Swaps in a nanobody against a Paraburkholderia RNA-binding protein

The target is an RNA-binding protein from Paraburkholderia, possibly a single domain of it: MMHMLLSNIEPGTTGDEIRDLIVKYGFPEFDEIAFLEGDGSQPAVSLIFNSIDGAALSSLQSRLHHLYWKNRRITAVVGRERFI

The starting nanobody, numbered sequentially rather than by an antibody scheme: QVQLVESGGGPVEAGGSLRLSCAASGRTSSIYAMAWFRQAPGKEREFLSVLLFVFDVASIADSVKGRFTMSRDPAKITVYLQMNGLKPEDTAVYYCAAIGRGPYMSLSDYSAYKDWGQGTQVTVSS

Modelled complex:
Amino acid sequence: MMHMLLSNIEPGTTGDEIRDLIVKYGFPEFDEIAFLEGDGSQPAVSLIFNSIDGAALSSLQSRLHHLYWKNRRITAVVGRERFI
Amino acid sequence: QVQLVESGGGPVEAGGSLRLSCAASGRTSSIYAMAWFRQAPGKEREFLSVLLFVFDVASIADSVKGRFTMSRDPAKITVYLQMNGLKPEDTAVYYCAAIGRGPYMSLSDYSAYKDWGQGTQVTVSS
């Protein structure tokens, strides 16, 4: 299971729009999505992929990182297992 | 079950600072994110901040951005809320909350959180 954070997305972006974006750029569909809306000015989403390995996800992540989408330059970060 | 205990509240003069802590215990491996909310008398719980442990990233409400910061202890499941430049309108009970994974979540929605601390009172005098 792998995590990816997309940041600086346009407010009001839906889960369907996120799915369509990542599939267009060669990602599998995400299995889980969590919205970090704050109070609405700079939303982010955390995505979970159950069936992709870290090397594959890191390769795909570069296609989204700094992409201009919906008039914003979005960022993409692949998560790692946290240290205790 | 996850148990959450807030501390660090109390009286403070306007312009002052406080640091709130929230220590988690129990089934802490199930925690995906931890958040701070506050509730003033007669109002609903207001989202302040959330931290995602996987990324070590915090999102903070615009209403307190620049004054409040959220952080975590690197060694244990404890989060902090550093509150600077406090104003009388910051007077409220401050709550820590925790949420596990789910297929579709909104992390600023207080109704999504199942584990809550008892709250700690912050009272800002003029």
């Amino acid at each position: 299971m792998m995590h990816m954070l997309l940041s600086n997305i346009e407010p009001g972006t839906t889960g369907d729009e996120i799915r369509d974006l990542i599939v267009k750029y060669g990602f599998p569909e995400f299995d889980e999505i969590a919205f970090l809306e704050g109070d609405g000015s700079q939303p982010a989403v955390s995505l979970i992929f159950n069936s992709i390995d870290g090397a594959a996800l890191s390769s795909l992540q570069s296609r989204l990182h700094h992409l201009y989408w919906k008039n914003r330059r979005i960022t993409a970060v692949v998560g790692r297992e946290r240290f205790i | 079950q996850v148990q959450l205990v807030e501390s660090g509240g109390g009286p403070v003069e306007a312009g002052g600072s406080l640091r709130l802590s929230c220590a988690a215990s129990g089934r802490t491996s199930s925690i995906y994110a931890m958040a701070w909310f506050r509730q003033a008398p007669g109002k609903e719980r207001e989202f302040l901040s959330v931290l995602l442990f996987v990324f070590d990233v915090a999102s903070i409400a615009d209403s307190v951005k620049g004054r409040f910061t959220m952080s975590r202890d690197p060694a244990k499941i404890t989060v902090y809320l550093q509150m600077n430049g406090l104003k009388p309108e910051d007077t409220a009970v401050y709550y820590c909350a925790a949420i596990g994974r789910g297929p579709y979540m909104s992390l600023s929605d207080y109704s999504a959180y199942k584990d809550w601390g008892q709250g700690t009172q912050v009272t800002v005098s003029s």

All structures and outcomes here are computed predictions, not measurements.

The first variant, G102→S/S106→I in CDR3, is predicted to bind better than the starting design. S102 only grazes target E32, while I106 trades a hydrogen bond to target E37 for a faint touch on F35. These contacts do not explain the gain, though elsewhere binder S59 and I60 form new hydrogen bonds to the backbone of target G38 and D39. Both swaps are kept, and this design becomes the reference.

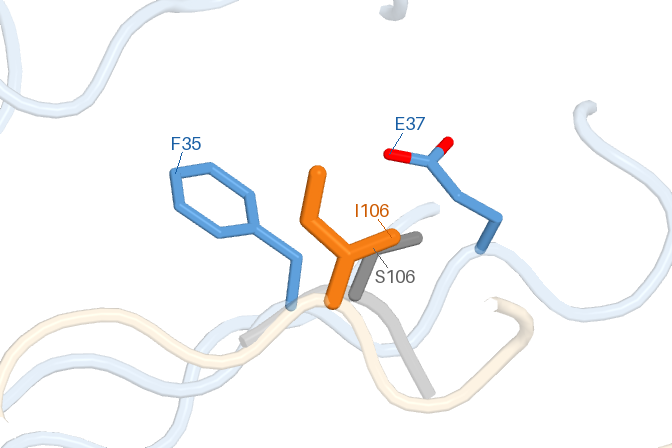
S106→I beside target F35 and E37, with the old side chain gray, the new one orange and target residues blue. Dashes in these pictures mark polar contacts in a single prediction; the discussion ignores those that don't recur across predictions.

Y32→A/V57→I, in CDR1 and CDR2, is far inferior to the reference by the score. The tyrosine lies against target H3, A34 and I48 and hydrogen-bonds to S46; alanine keeps none of this. I57 also loosens the valine's contact with target L5. Either loss could contribute.

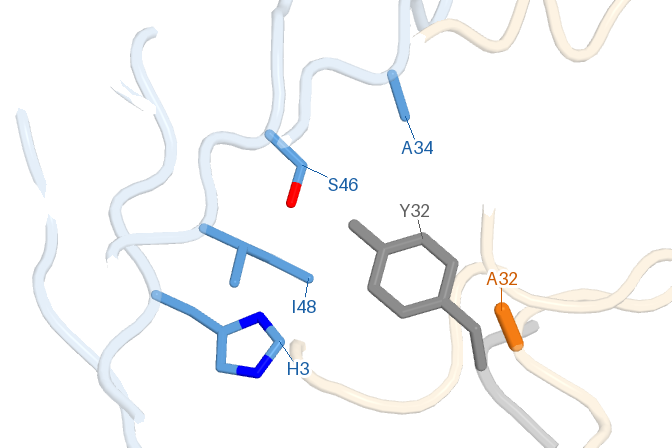
Y32→A with target H3, A34, S46 and I48.

With V54→D/I106→N, the model rates binding much less likely. In CDR2, V54 nestles among target H3, G79, R80 and F83. Aspartate hydrogen-bonds to H3 and retains a backbone bond to R80 but loses the close fit with the other residues, suggesting that a charged group suits this spot poorly. N106 skims target F35 just as isoleucine does.

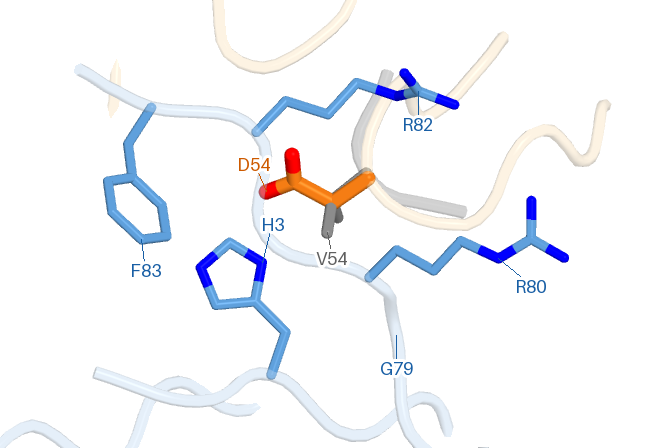
V54→D with target H3, G79, R80, R82 and F83.

P103→I/M105→I in CDR3 leaves the score about level, and the reference stands. Position 103 still bonds to the backbone of target I33, and 105 to that of I33 and F35 while resting against A34. These bonds to the target strand use the binder's main chain, which probably explains the tolerance for different side chains.

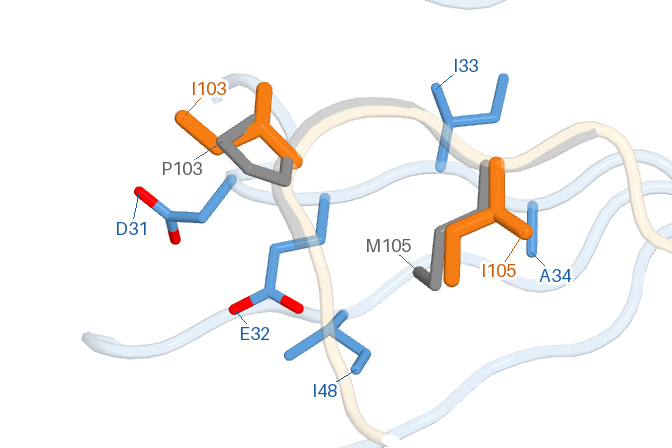
P103→I and M105→I with target D31, E32, I33, A34 and I48.

V57→Y/Y104→F is predicted to bind about as well as the reference and is not carried forward. Y57 reaches target L36 as well as L5, without evident benefit. In CDR3, F104 covers target I33 and F35 as the tyrosine does, so the hydroxyl appears dispensable.

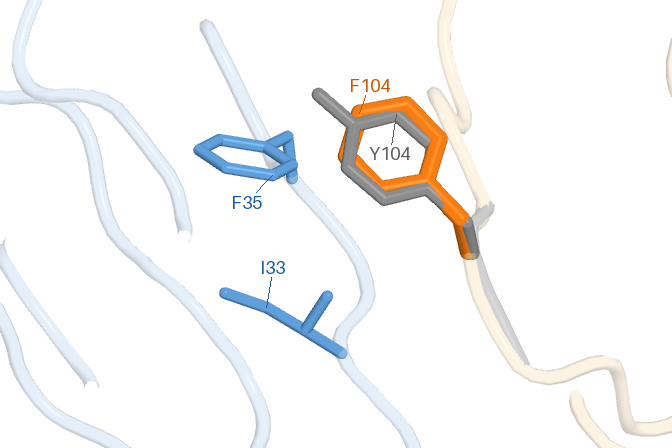
Y104→F with target I33 and F35.

The pair S59→G/Y104→D is predicted to bind far more weakly. Glycine in CDR2 gives up the serine's contact with target L36 and its hydrogen bond to the G38 backbone. D104 leaves target F35 and hardly reaches I33. A short, charged side chain is a poor cover for those hydrophobic residues, although the two losses cannot be separated.

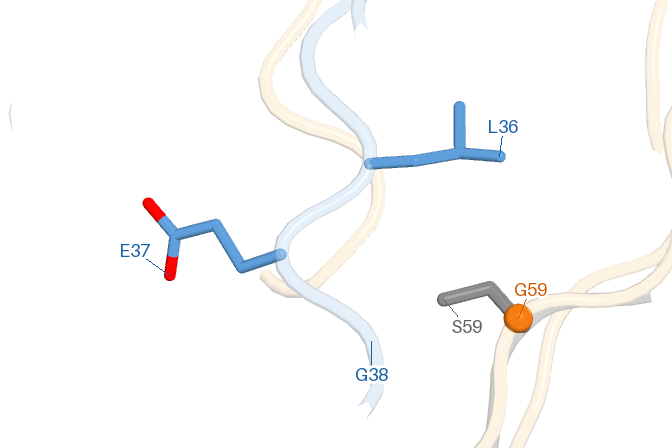
S59→G with target L36, E37 and G38.

Y32→L/M105→L is superior by the score. L32 merely brushes target H3, giving up the tyrosine's contacts with A34, S46 and I48, so those are evidently not essential. L105 keeps the methionine's backbone bonds to target I33 and F35 and its contact with A34. Neither site explains the gain, but CDR2 settles differently: binder F55 adds target V77 and V78, and V54 exchanges F83 for E81. This variant becomes the reference, with neither swap credited alone.

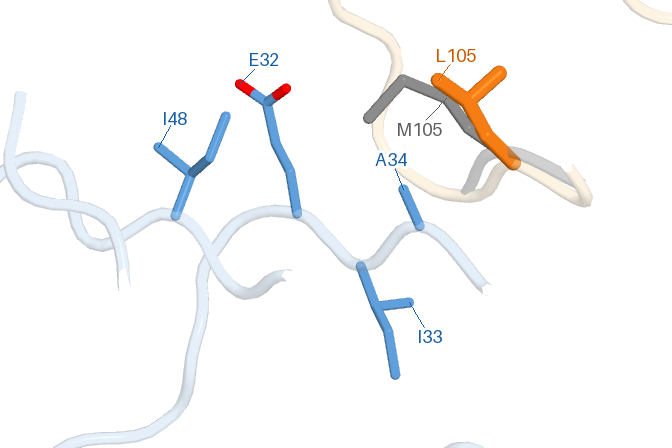
M105→L with target E32, I33, A34 and I48.

For F55→G/Y104→H, predicted binding is far worse, and the model cannot place the nanobody reliably. In the reference, F55 spans two target strands, touching H3, M4, L5, V77, V78 and G79. Glycine has no side chain to fill that space, and histidine offers a more polar ring to target I33 and F35. Both changes plausibly cost hydrophobic contact.

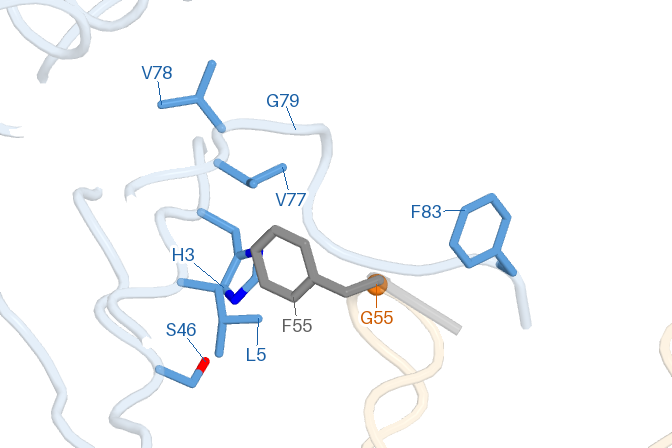
F55→G with target H3, L5, S46, V77, V78, G79 and F83.

D56→N/A112→I, in CDR2 and CDR3, makes no real difference to the score. Neither position touches the target consistently, before or after, which fits the flat result. The reference is unchanged.

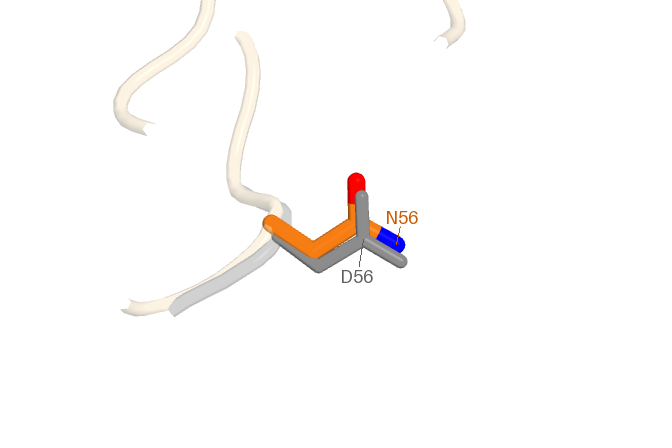
D56→N, with no target residue near enough to draw.

S30→T/S111→N, in CDR1 and CDR3, is about as likely to bind as the reference, by the model. These mild polar swaps also make no lasting contact with the target, and neither is kept.

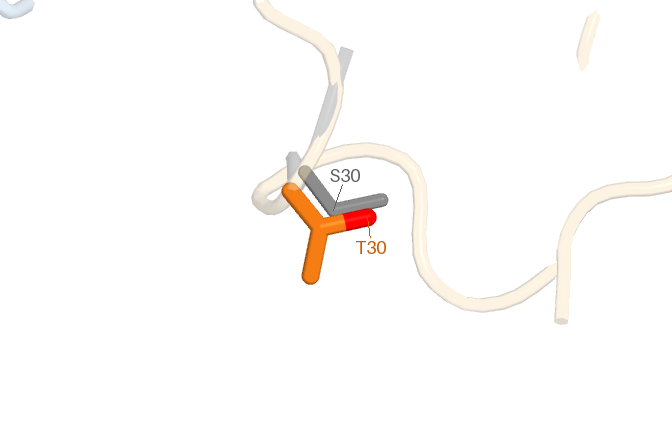
S30→T, with no target residue close enough to show.

The variant L52→G/L107→S is predicted to bind much more weakly, with no dependable binding geometry. In the reference, L52 of CDR2 and L107 of CDR3 both meet target L36, and L107 also lies along A34 and F35, bonding to the F35 backbone. Removing both leucines probably strips the hydrophobic cover from this strand.

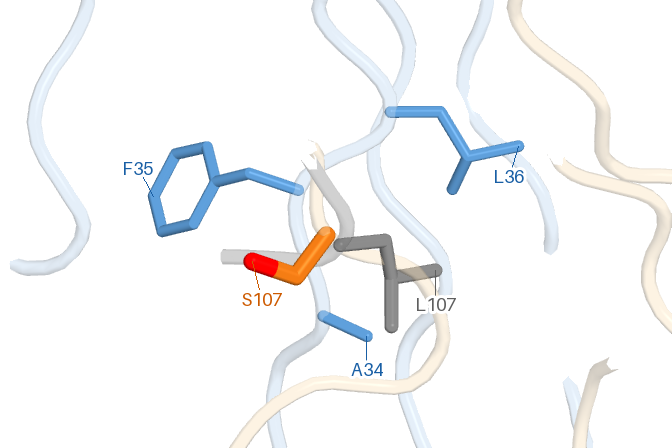
L107→S, laid onto the reference pose, with target A34, F35 and L36.

S29→R/P103→N scores about the same as the reference and is set aside. R29 in CDR1 gains a contact with target F83 to no apparent advantage. N103 preserves the backbone bond to target I33, again suggesting that the main chain matters most here.

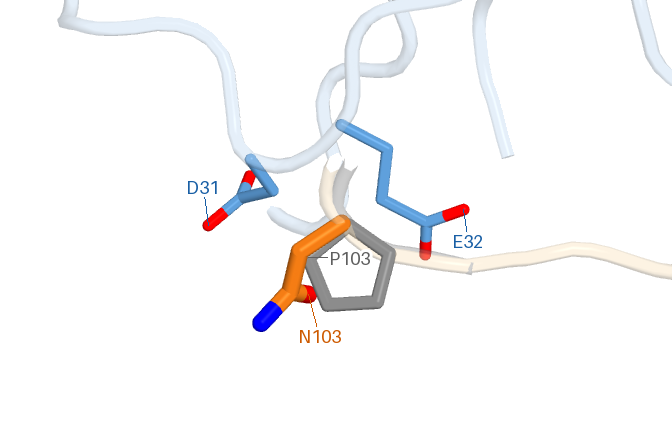
P103→N with target D31 and E32.

S29→V/R101→E comes out far inferior by the score. R101 in CDR3 lies against target M1, E32 and I48, forms a salt bridge with E32 and hydrogen-bonds to N50. Glutamate holds none of these contacts and would be repelled by E32. Since V29 only grazes target F83, the charge reversal is the likelier cause.

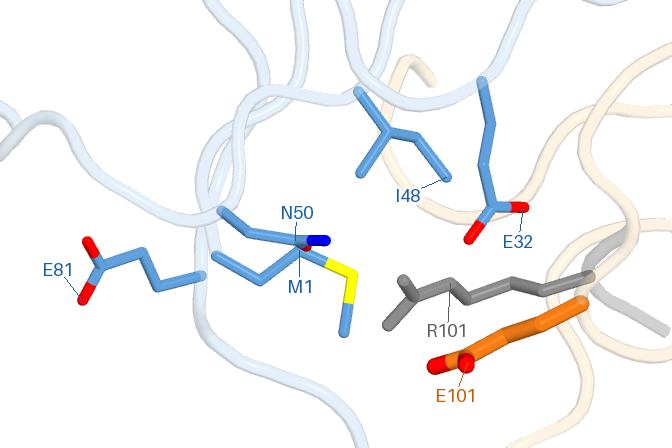
R101→E with target M1, E32, I48, N50 and E81.

By the model, F55→N/L105→Y is much less likely to bind, and its placement on the target is uncertain. Asparagine is too small and polar to reproduce the phenyl ring's broad contact around target L5 and V77. Tyrosine may also crowd the spot where L105 meets target A34, but no trustworthy structure shows this.

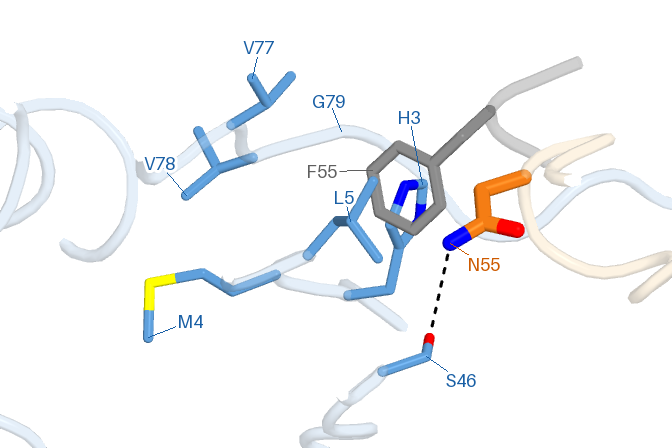
F55→N with target H3, M4, L5, S46, V77, V78 and G79.

S102→Y/L107→Y is predicted to bind far worse. Y102 retains the backbone hydrogen bond to target E32. Y107 keeps target A34, L36 and the backbone bond to F35, but no longer fits closely against F35, and binder S59 loses target L36. The larger ring may fit this strand poorly, though these modest changes do not fully explain so large a drop.

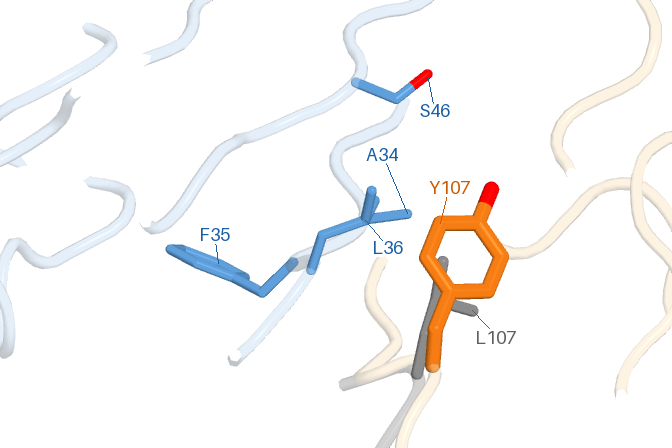
L107→Y with target A34, F35, L36 and S46.

S29→K/R101→I is predicted to bind more weakly than the reference. Isoleucine still contacts target M1, E32 and I48, but cannot make the salt bridge to E32 or the hydrogen bond to N50. With K29 only skimming target F83, the result suggests that nonpolar contact alone does not replace the arginine's charged tip.

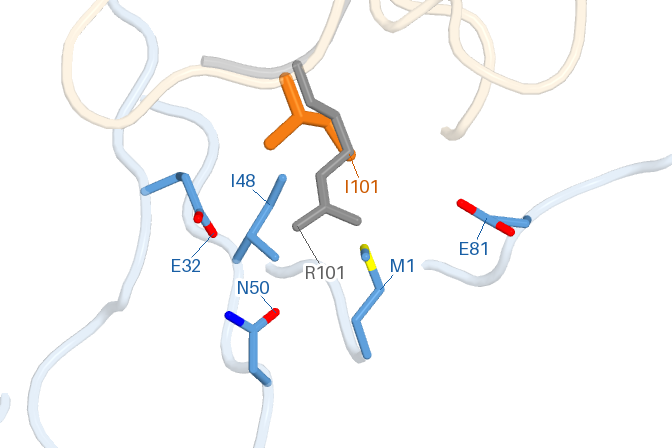
R101→I with target M1, E32, I48, N50 and E81.

Under R101→V/L107→I, predicted binding is far weaker, and the model finds no convincing arrangement of the complex. Valine cannot supply the arginine's polar bonds to target E32 and N50. Isoleucine branches nearer the backbone than leucine and may sit less well along target A34 to L36, but its share of the loss is unknown.

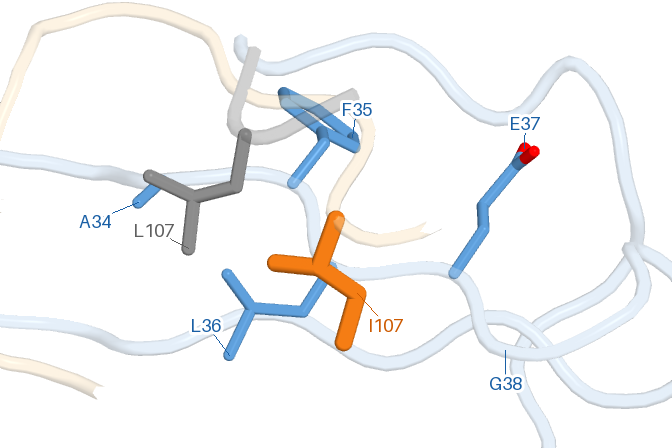
L107→I with target A34, F35, L36, E37 and G38.

F55→W/R101→V is far inferior by the score. W55 keeps all the phenylalanine's target partners and adds a hydrogen bond to S46, although neighboring binder V54 loses target G79 and E81, and V57 loses L5. V101 touches target E32 and I48 but drops M1, the salt bridge and the bond to N50. Losing arginine could account for much of the decline, so tryptophan's own effect remains open.

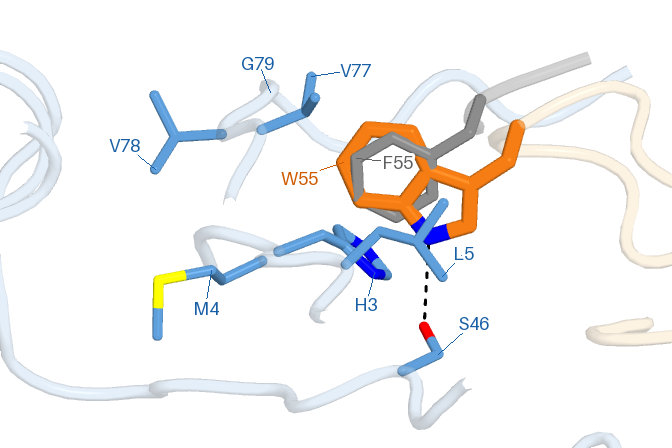
F55→W with target H3, M4, L5, S46, V77, V78 and G79.

The best design overall is the reference carrying Y32→L/G102→S/M105→L/S106→I. It is predicted to bind far better than the starting nanobody, with a confidently modelled interface: QVQLVESGGGPVEAGGSLRLSCAASGRTSSILAMAWFRQAPGKEREFLSVLLFVFDVASIADSVKGRFTMSRDPAKITVYLQMNGLKPEDTAVYYCAAIGRSPYLILSDYSAYKDWGQGTQVTVSS

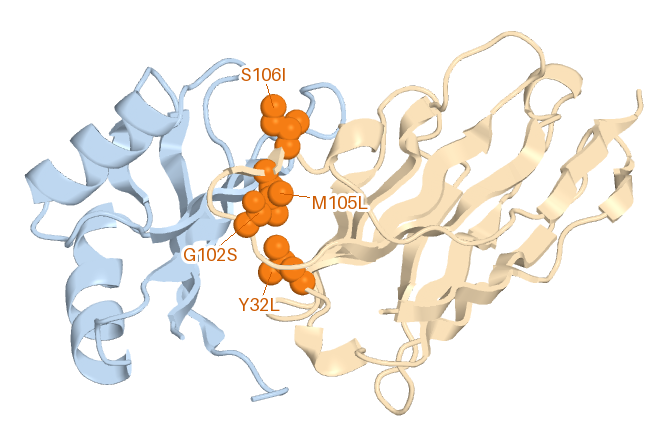
The whole final complex, with the target pale blue, the binder pale orange and side chains that differ from the start as orange spheres.

The predictions favor a binder whose CDR3 runs along the target strand from E32 to L36, with backbone hydrogen bonds from positions 102, 103, 105 and 107. Position 101 is best left as arginine, paired with target E32 and N50. Position 104 suits tyrosine or phenylalanine over target I33 and F35, and 107 suits leucine. Position 105 accepts methionine, isoleucine or leucine, and 103 tolerates varied side chains. In CDR2, the model favors phenylalanine at 55 across the target's H3–L5 and V77–G79 strands, valine at 54, and leucine at 52 and serine at 59 beside target L36. L32, S102 and I106 are worth keeping, though their individual contributions are unresolved.

The predictions argue against acidic residues at binder positions 54, 101 and 104, small or polar replacements for F55, and shrinking the leucines at 52 and 107 or enlarging the latter. Every swap was tested in a pair, so these assignments are inferences. The swaps tried at 30, 56, 111 and 112, which make no lasting target contact, offer no predicted gain.